The starting design was a minibinder of 69 residues that lay along the edge of a β-sheet in its target, an SRPBCC family protein from Microbacteriaceae. All structures and binding effects described here were computed with a model, and none was measured.

Target sequence: MPKSAPSDRPSRHTVLRSYAGEIHAEPGAVYAAIKRRLTPPDPDVTRFTADDAERLLVVQGGWWYRGEYRVLPVDGGSRIEHELLNVAGPLHFLGGFAARASVRQSAHVFGRLLTELAAELEA

Starting binder sequence: MEYLYVKLNSGIAKARVLSIEKDEELGLYYLTAETEEGTPTQIAFPEPKSAEEIKKRFIDFYRDLEDRR

Modelled complex:
Amino acid sequence: MPKSAPSDRPSRHTVLRSYAGEIHAEPGAVYAAIKRRLTPPDPDVTRFTADDAERLLVVQGGWWYRGEYRVLPVDGGSRIEHELLNVAGPLHFLGGFAARASVRQSAHVFGRLLTELAAELEA
Amino acid sequence: MEYLYVKLNSGIAKARVLSIEKDEELGLYYLTAETEEGTPTQIAFPEPKSAEEIKKRFIDFYRDLEDRR
Repeated sequence: MPKSAPSDRPSRHTVLRSYAGEIHAEPGAVYAAIKRRLTPPDPDVTRFTADDAERLLVVQGGWWYRGEYRVLPVDGGSRIEHELLNVAGPLHFLGGFAARASVRQSAHVFGRLLTELAAELEA
Repeated sequence: MEYLYVKLNSGIAKARVLSIEKDEELGLYYLTAETEEGTPTQIAFPEPKSAEEIKKRFIDFYRDLEDRR
């Protein structure tokens, strides 16, 4: 079983990037598709929590990485909100430095997710 | 100066619109904004929409909270 991620953000955190986009599909279907994609292949490395009632998905590594996804209903479909956080503890500043490559790729990673969800669900 | 509202750290933040850029590989457009604290936020959309259309959707979603101040 995957190890659970903390549902609440750790007290020490920095939001590195914030993203939003819309998919023309039911929120439940969009949430399920994101949940399937985020379920970690290696539960010993990556912690994962799904809050189905809030349609919130959390992925957290052992050091600095925390990713949050939330799906909200809007007219005509769903809004997806994604935040990338540095949650490193006592060495927080080093976490920010280590995150630079992920930050550089994060817009493209989010955009790919949207494109794939649209292809899967907006048919 | 154009602004929109974004959700950060469980709160709503006002962000200044900086640019719209295209990711040619994905064919998506990104509206980039920055909060007063310097946090970048981006909204992705599939077609070349005006910044006003994007702002309206995000401003209307969070405007009620700002207008109650």

The binder's fourth strand paired with a target strand, with P40, Q42 and A44 making backbone hydrogen bonds to the target's S18 and A20. On one side of this seam, binder residues D23, E25, L26, L28 and Y30 met the target helix carrying A107, H108, G111 and R112. On the other, the binder's helix lay over the sheet, where its R57 formed a salt bridge with the target's E22 and its F58, F61 and Y62 reached A20, L72, R79 and E81. Each trial swapped one or two binder residues in the template, meaning the best design up to that point.

The first trial swapped E to G at position 21, in the binder's second strand, where the glutamate had no steady contact with the target. The modelled interface was less stable, and the template stayed. The variant could not be placed on the target with confidence. Glycine is a poor strand former, so it may have loosened the binder's own sheet.

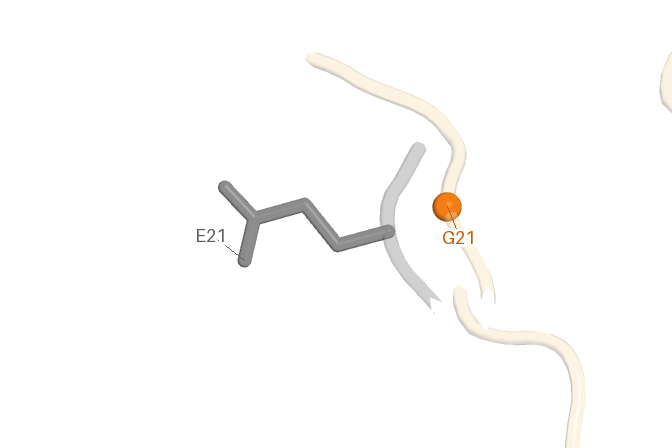
The E to G swap at position 21, with no target residue near enough to draw; close-ups show the old side chain in gray, the new one in orange and target residues in blue. These views use one predicted model apiece and draw its polar contacts as dashes; the text counts only contacts that most of the models share.

The second trial combined A to L at position 15 with P to I at position 40. A15, in the second strand, made no lasting target contact, while P40, in the pairing strand, rested on the target's R17 and shared a backbone hydrogen bond with S18. Predicted binding rose, and both swaps entered the template. L15 stayed clear of the target, and I40 kept the proline's contacts. The binder's T39 now touched V15, and its K7 and N9 gained backbone-mediated hydrogen bonds to R79 and E81, although T41 lost its bond to S18 and F58 left A20 and R79. Isoleucine suits a strand far better than proline and may have made the edge more regular, but L15 could also have helped through the fold.

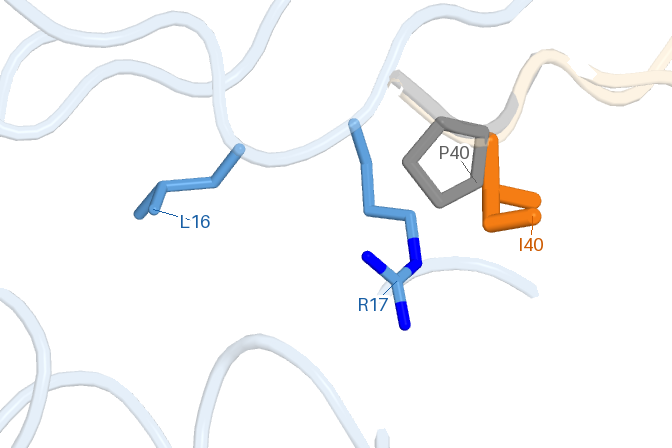
The P to I swap at position 40, beside the target's L16 and R17.

In the third trial the swaps were E to K at position 25 and Y to W at position 30. The loop residue E25 had touched the target's H108, and Y30, in the third strand, had lain against A107 and hydrogen-bonded to its backbone. Swapping these in left an about equally good binder by prediction, and the template was unchanged. K25 had no steady partner, while W30 spread over A107, F110 and G111 without the hydrogen bond. The broader ring may have made up for what was lost.

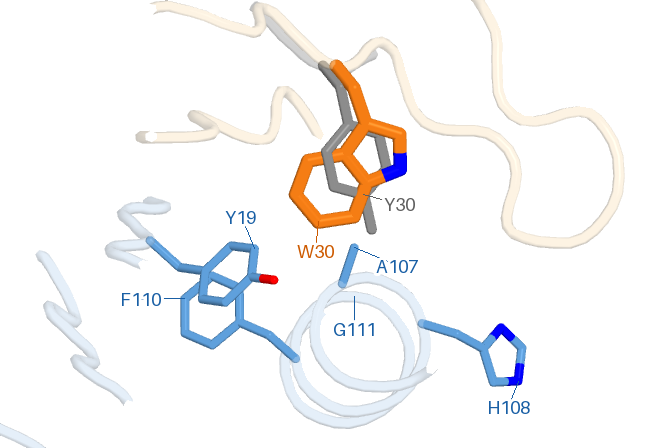
The Y to W swap at position 30, with the target's Y19, A107, H108, F110 and G111.

The fourth trial changed D to V at position 23, a second-strand residue that by then only grazed the target's H108. The swap appeared neutral in the model and was not kept. The valine made no steady target contact, which suggested that the aspartate's brush with H108 had been worth little.

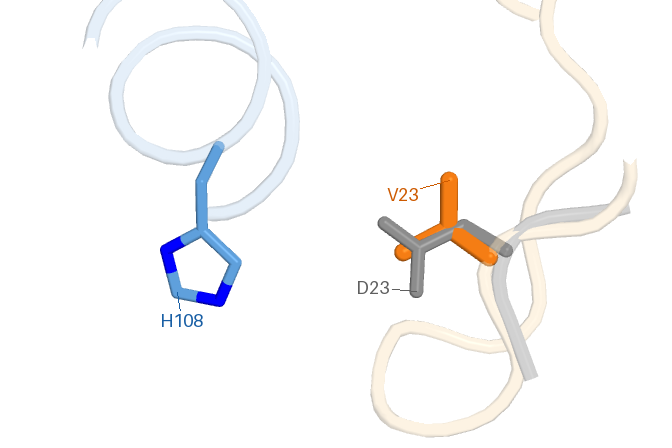
The D to V swap at position 23, near the target's H108.

The fifth trial made T to I at position 39 and I to P at position 40, both in the pairing strand. T39 had leaned on the target's V15, and I40 had covered R17 and bonded to the backbone of S18. Set against the template, this variant was predicted to be a far weaker binder and was dropped. It had no reliable docked position. The returning proline was a natural suspect, since it restricts the backbone and lacks an amide hydrogen, but the starting design had docked with it, and this pair did not isolate it.

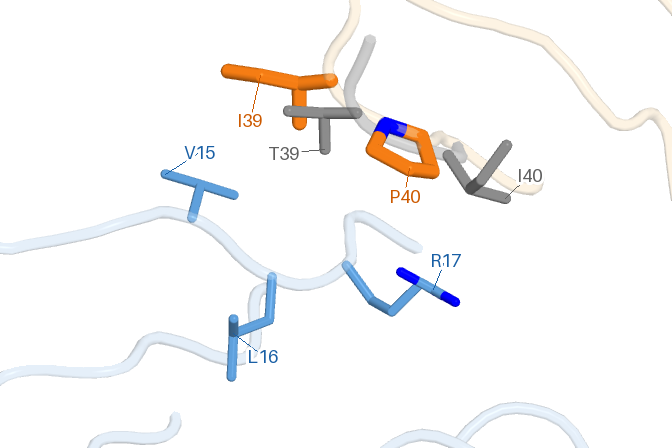
The swaps T to I at position 39 and I to P at position 40, along the target's V15, L16 and R17.

The sixth trial shortened side chains on the same strand, with I to V at position 40 and Q to N at position 42. I40 had sat on the target's R17 and S18, while Q42 had lain against Y19 and made backbone bonds to S18 and A20. The computed interface came out less stable, so the template stood. Both new residues kept those contacts. Elsewhere the binder's F61 gained A20 and E81 and its D64 formed a salt bridge with R79, while K7 and N9 lost their bonds to R79 and E81. The contacts gave no clear explanation, though shorter side chains may have covered R17 and Y19 less fully, and asparagine is less at home in a strand.

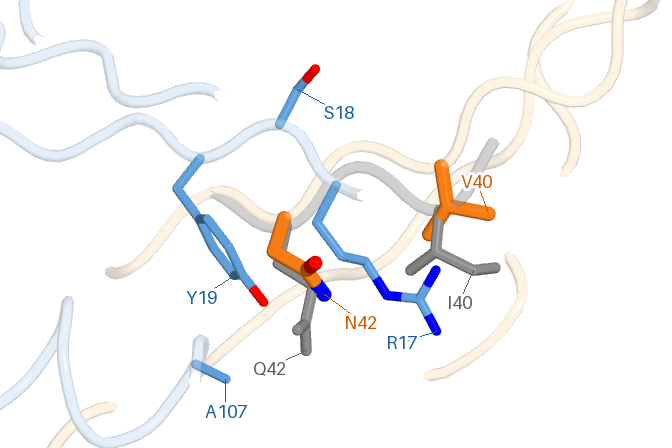
The swaps I to V at position 40 and Q to N at position 42, with the target's R17, S18, Y19 and A107.

The seventh trial paired L to H at position 26 with A to F at position 44. From its loop, L26 had nestled against the target's H108, G111 and R112, and A44 had made a backbone bond to A20. Predicted binding fell, and neither swap was kept. The model found no convincing pose. Position 44 lay in the seam between the target's strand and helix, where a phenyl ring might not fit, though a more polar residue at 26 could also have cost something.

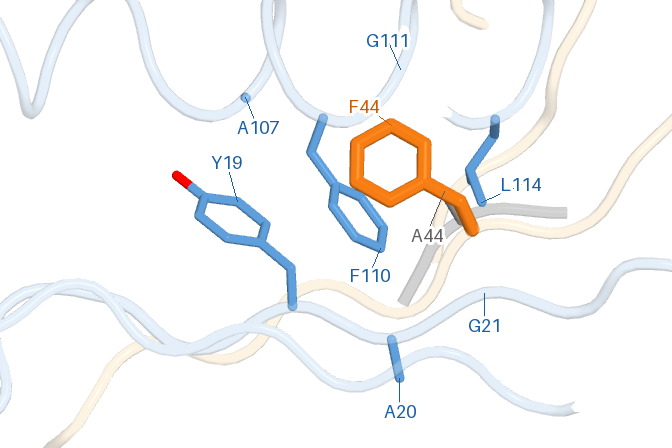
The A to F swap at position 44, among the target's Y19, A20, G21, A107, F110, G111 and L114.

The eighth trial tried E to L at position 25 and I to L at position 43. E25 had touched the target's H108, and I43, in the pairing strand, had rested on A20. These swaps were expected to leave a weaker binder and were discarded. No dependable pose emerged. Position 25 had already given up its contact in the third trial without evident harm, so I43 was the likelier source, perhaps because leucine lacks the β-branching that favors a strand.

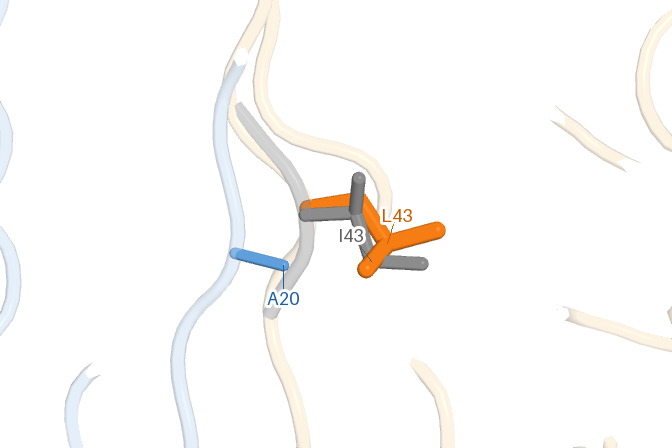
The I to L swap at position 43, next to the target's A20.

In the ninth trial, L to Y at position 28 came with Y to I at position 30, both in the third strand. L28 had sat on the target's G111, and Y30 had covered A107 and bonded to its backbone. The pair appeared to compromise predicted binding severely, and the template remained. The variant's placement was uncertain. A glycine leaves a flat patch on a helix that lets a partner come close, and moving the aromatic bulk from 30 to 28 may have spoiled that fit.

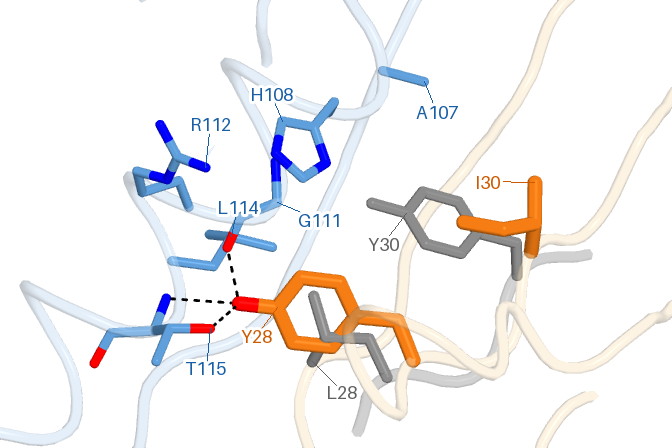
The swaps L to Y at position 28 and Y to I at position 30, facing the target's A107, H108, G111, R112, L114 and T115.

The tenth trial swapped D to T at position 23 and I to E at position 43. D23 had been in only marginal contact with the target's H108, and I43 had lain on A20. Compared with the template, the variant was a weaker binder in the model and was set aside. It did not settle into a trustworthy pose. Since valine had been tolerated at 23, suspicion fell on the glutamate, which put a charge against a small nonpolar residue and, like leucine, gave up the β-branch.

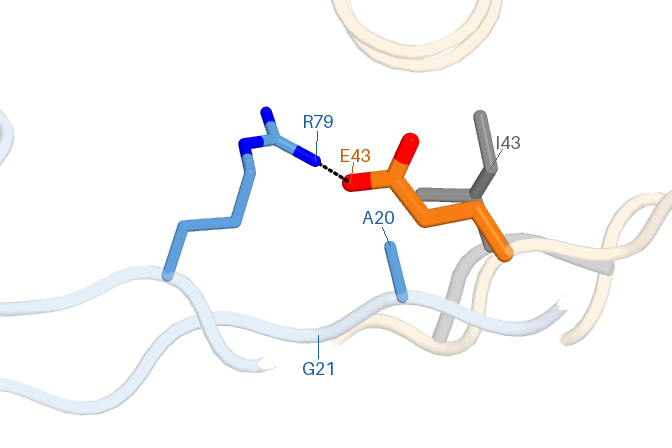
The I to E swap at position 43, with the target's A20, G21 and R79.

The eleventh trial took L to N at position 26 and A to Y at position 44. The leucine had contacted the target's H108, G111 and R112, and the alanine had paired with the backbone of A20. The predicted interface was far less stable, and the template was retained. The model could not dock the variant with any assurance. As in the seventh trial, a polar residue at 26 had come with a ring at 44, so their effects could not be separated.

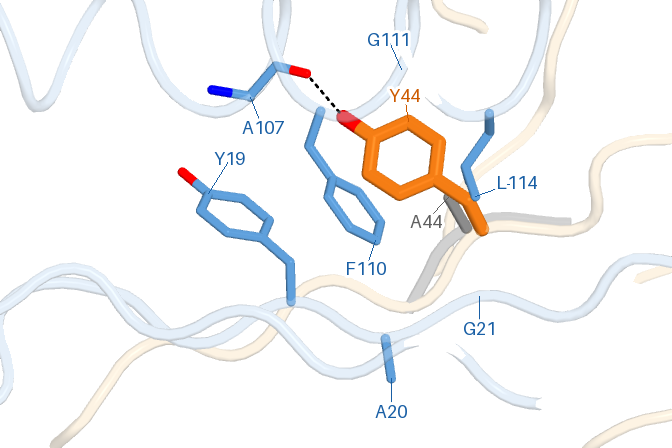
The A to Y swap at position 44, among the target's Y19, A20, G21, A107, F110, G111 and L114.

The twelfth trial made A to H at position 44 on its own, replacing the small residue whose backbone bonded to the target's A20. Computed binding decreased, and the swap was rejected. Again there was no well-defined pose. Here the loss belonged to position 44 alone. Together with the phenylalanine and tyrosine variants, it suggested that a ring there crowded the target helix and kept the strands from closing.

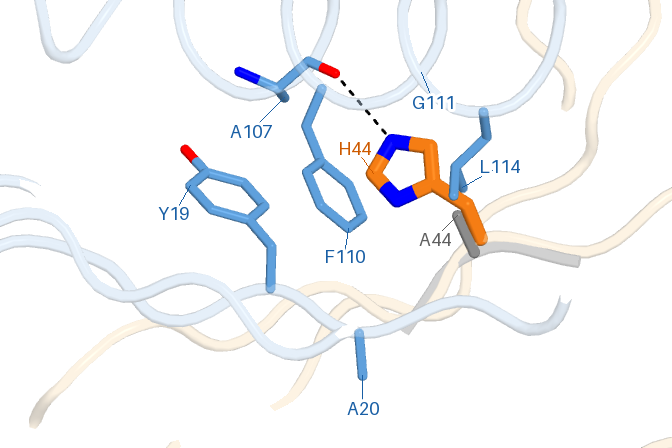
The A to H swap at position 44, with the target's Y19, A20, A107, F110, G111 and L114.

The thirteenth trial changed N to Y at position 9, a loop residue that had touched the target's R70 and made a backbone-mediated hydrogen bond to E81. Swapping in tyrosine was predicted to give a stronger binder, and it joined the template. Y9 kept both contacts and also reached L72. On this open face of the sheet, the ring probably had room to cover the leucine and the long arginine side chain.

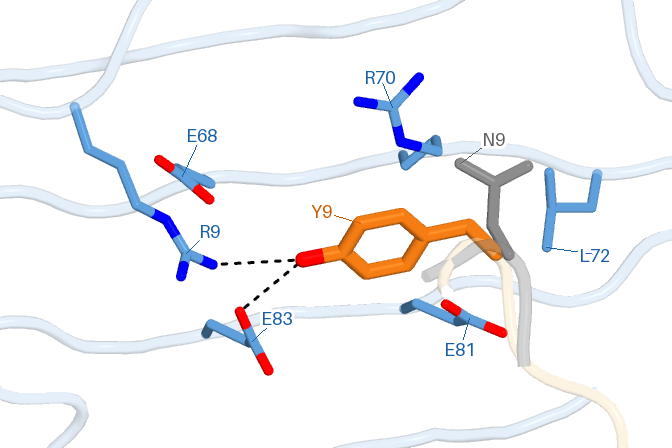
The N to Y swap at position 9, with the target's R9, E68, R70, L72, E81 and E83.

The fourteenth trial combined Y to I at position 30 with Q to H at position 42. Y30 had lain on the target's A107 and bonded to the backbone of A107 and G111, while Q42 had paired with S18 and A20 and touched Y19. In the model the pair appeared to damage binding badly, and it was not carried forward. No credible pose was found. Both variants with isoleucine at 30 had fared very poorly, whereas tryptophan had been tolerated, hinting that an aromatic ring mattered there. Each carried another swap, however, and histidine at 42 may have disturbed the seam too.

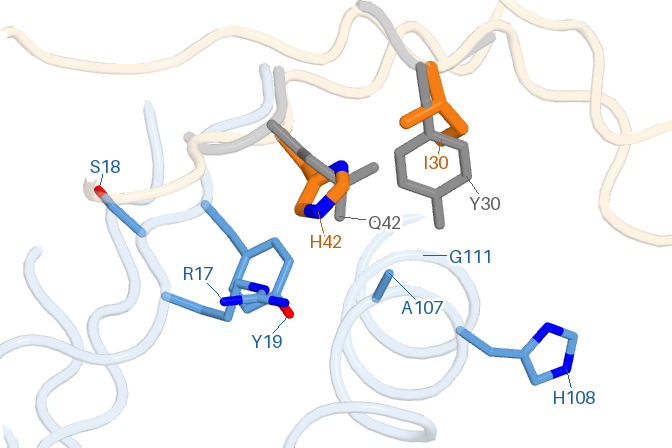
The swaps Y to I at position 30 and Q to H at position 42, with the target's R17, S18, Y19, A107, H108 and G111.

The fifteenth trial made A to E at position 51 and E to I at position 66, both in the binder's helix and neither in steady contact with the target. Against the template, the variant was predicted to be a far stronger binder, and it became the new template. The new side chains did not engage the target either, but the pose shifted. The binder's A44 added a backbone bond to the target's E22, F45 came to rest on E22, and L26 gained a backbone-mediated bond to T115. Meanwhile the binder's L8 left E81, and Y9 left R70 and L72. The longer strand pairing may account for the gain, though the contacts did not show how either swap brought it about.

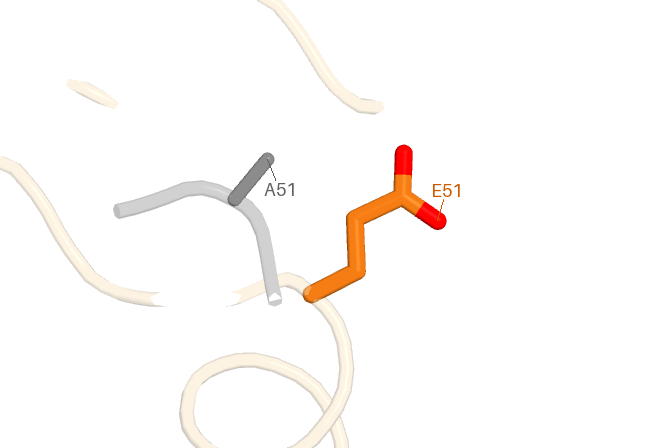
The A to E swap at position 51, with the old binder laid onto the new pose and no target residue near enough to draw.

The sixteenth trial swapped T to I at position 39 and E to L at position 47. T39 had touched the target's V15, and E47, in the loop after the pairing strand, had lain against H24 and hydrogen-bonded to it. The modelled interface was about as stable as before, so the template stayed. I39 reached both V15 and R17, while L47 only skimmed H24, and the gain and loss may have cancelled. That I39 was tolerated here pointed further toward proline as the trouble in the fifth trial.

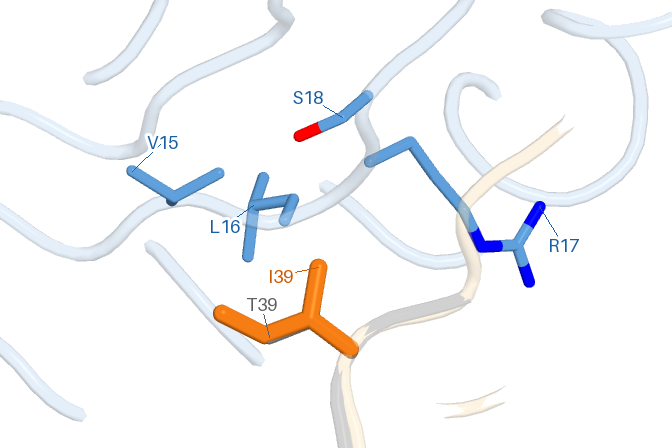
The T to I swap at position 39, along the target's V15, L16, R17 and S18.

The seventeenth trial paired L to T at position 26 with F to R at position 45. L26 had contacted the target's H108, G111, R112 and T115, and F45, in the pairing strand, had rested on E22. Predicted binding dropped sharply, and both swaps were left behind. T26 held only G111. R45 bonded to the backbone of E22, touched L114 and formed a salt bridge with E122, and the binder's D23, E25 and Y30 gained polar links to H108, R112 and A107. However, I40 and T41 came away from the target's R17 and S18. The new polar contacts apparently could not make up for less cover on the helix and a seam opened at one end.

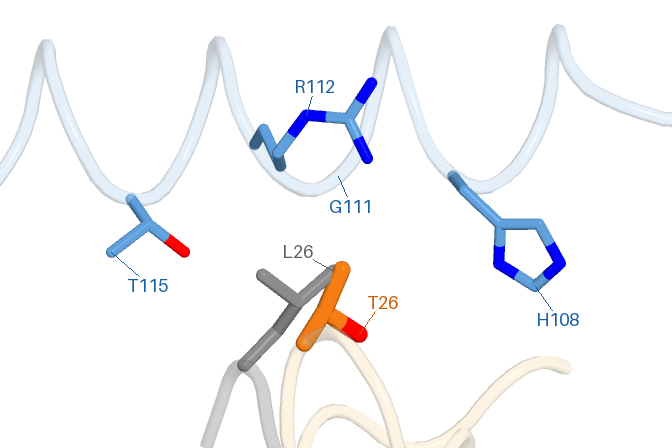
The L to T swap at position 26, facing the target's H108, G111, R112 and T115.

The eighteenth trial made L to Y at position 26 and A to G at position 44. L26 had lain on the target's H108, G111 and R112 with a backbone-mediated bond to T115, and A44 had paired with A20 and E22. The swaps were predicted to leave a roughly equivalent binder and were not adopted. Y26 covered the same patch and hydrogen-bonded to H108, though the T115 bond was gone. G44 kept both backbone bonds, and the binder's L28 gained L114. This fitted the idea that 26 needed a sizeable, largely nonpolar side chain and 44 mainly needed to be small.

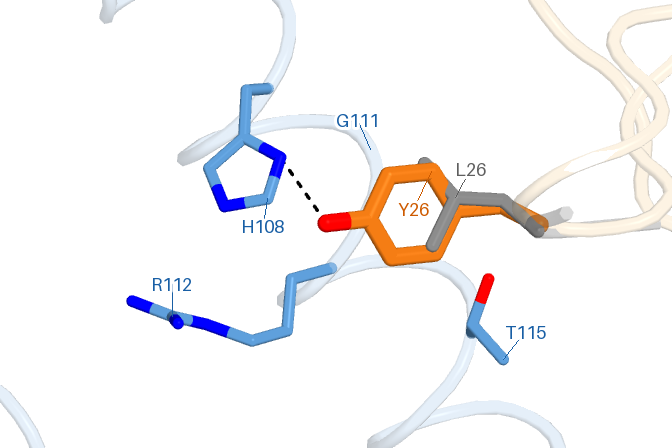
The L to Y swap at position 26, facing the target's H108, G111, R112 and T115.

The best design overall came from the fifteenth trial and carried Y9, L15, I40, E51 and I66. Its interface was confidently modelled, and it was predicted to bind far better than the starting design.

Final binder sequence: MEYLYVKLYSGIAKLRVLSIEKDEELGLYYLTAETEEGTITQIAFPEPKSEEEIKKRFIDFYRDLIDRR

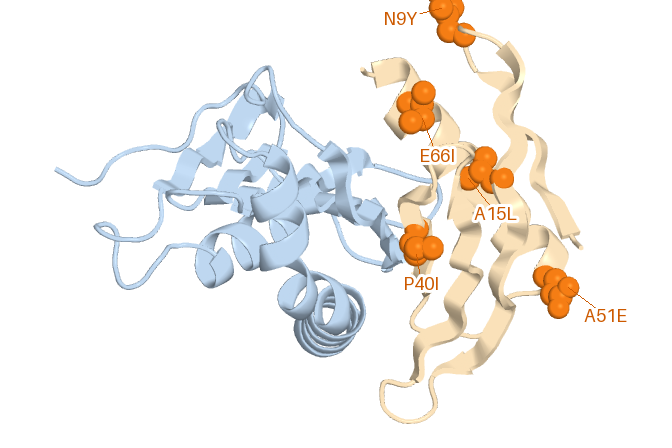
The whole final complex, with the target in pale blue, the binder in pale orange and the side chains that differ from the start as orange spheres.

For this target, the predictions favored above all an unbroken strand pairing from binder positions 40, 42 and 44 to the target's S18, A20 and E22. The preferred strand had isoleucine at 40 over R17, glutamine at 42 against Y19, isoleucine at 43 on A20, a small residue at 44 and phenylalanine at 45 on E22. Against the target helix, they favored leucine or tyrosine at 26, leucine at 28 over G111, and an aromatic residue at 30, although most of this evidence came from paired swaps. Across the sheet, the best model laid the binder's F61 over S18 to A20, with salt bridges from its R57, D64, R68 and R69 to the target's E22, R79, E81 and E83, respectively. Those positions were never varied.

The clearest thing to avoid was a ring at 44, followed by glycine at 21 and, less certainly, proline at 40, leucine or glutamate at 43, isoleucine at 30 and smaller polar residues at 26. Positions 23, 25, 39 and 47 looked more forgiving. Tyrosine at 9 helped in the earlier pose, and the largest predicted gain came from a pair of helix swaps that made no steady target contact, so residues away from the interface deserved attention as well.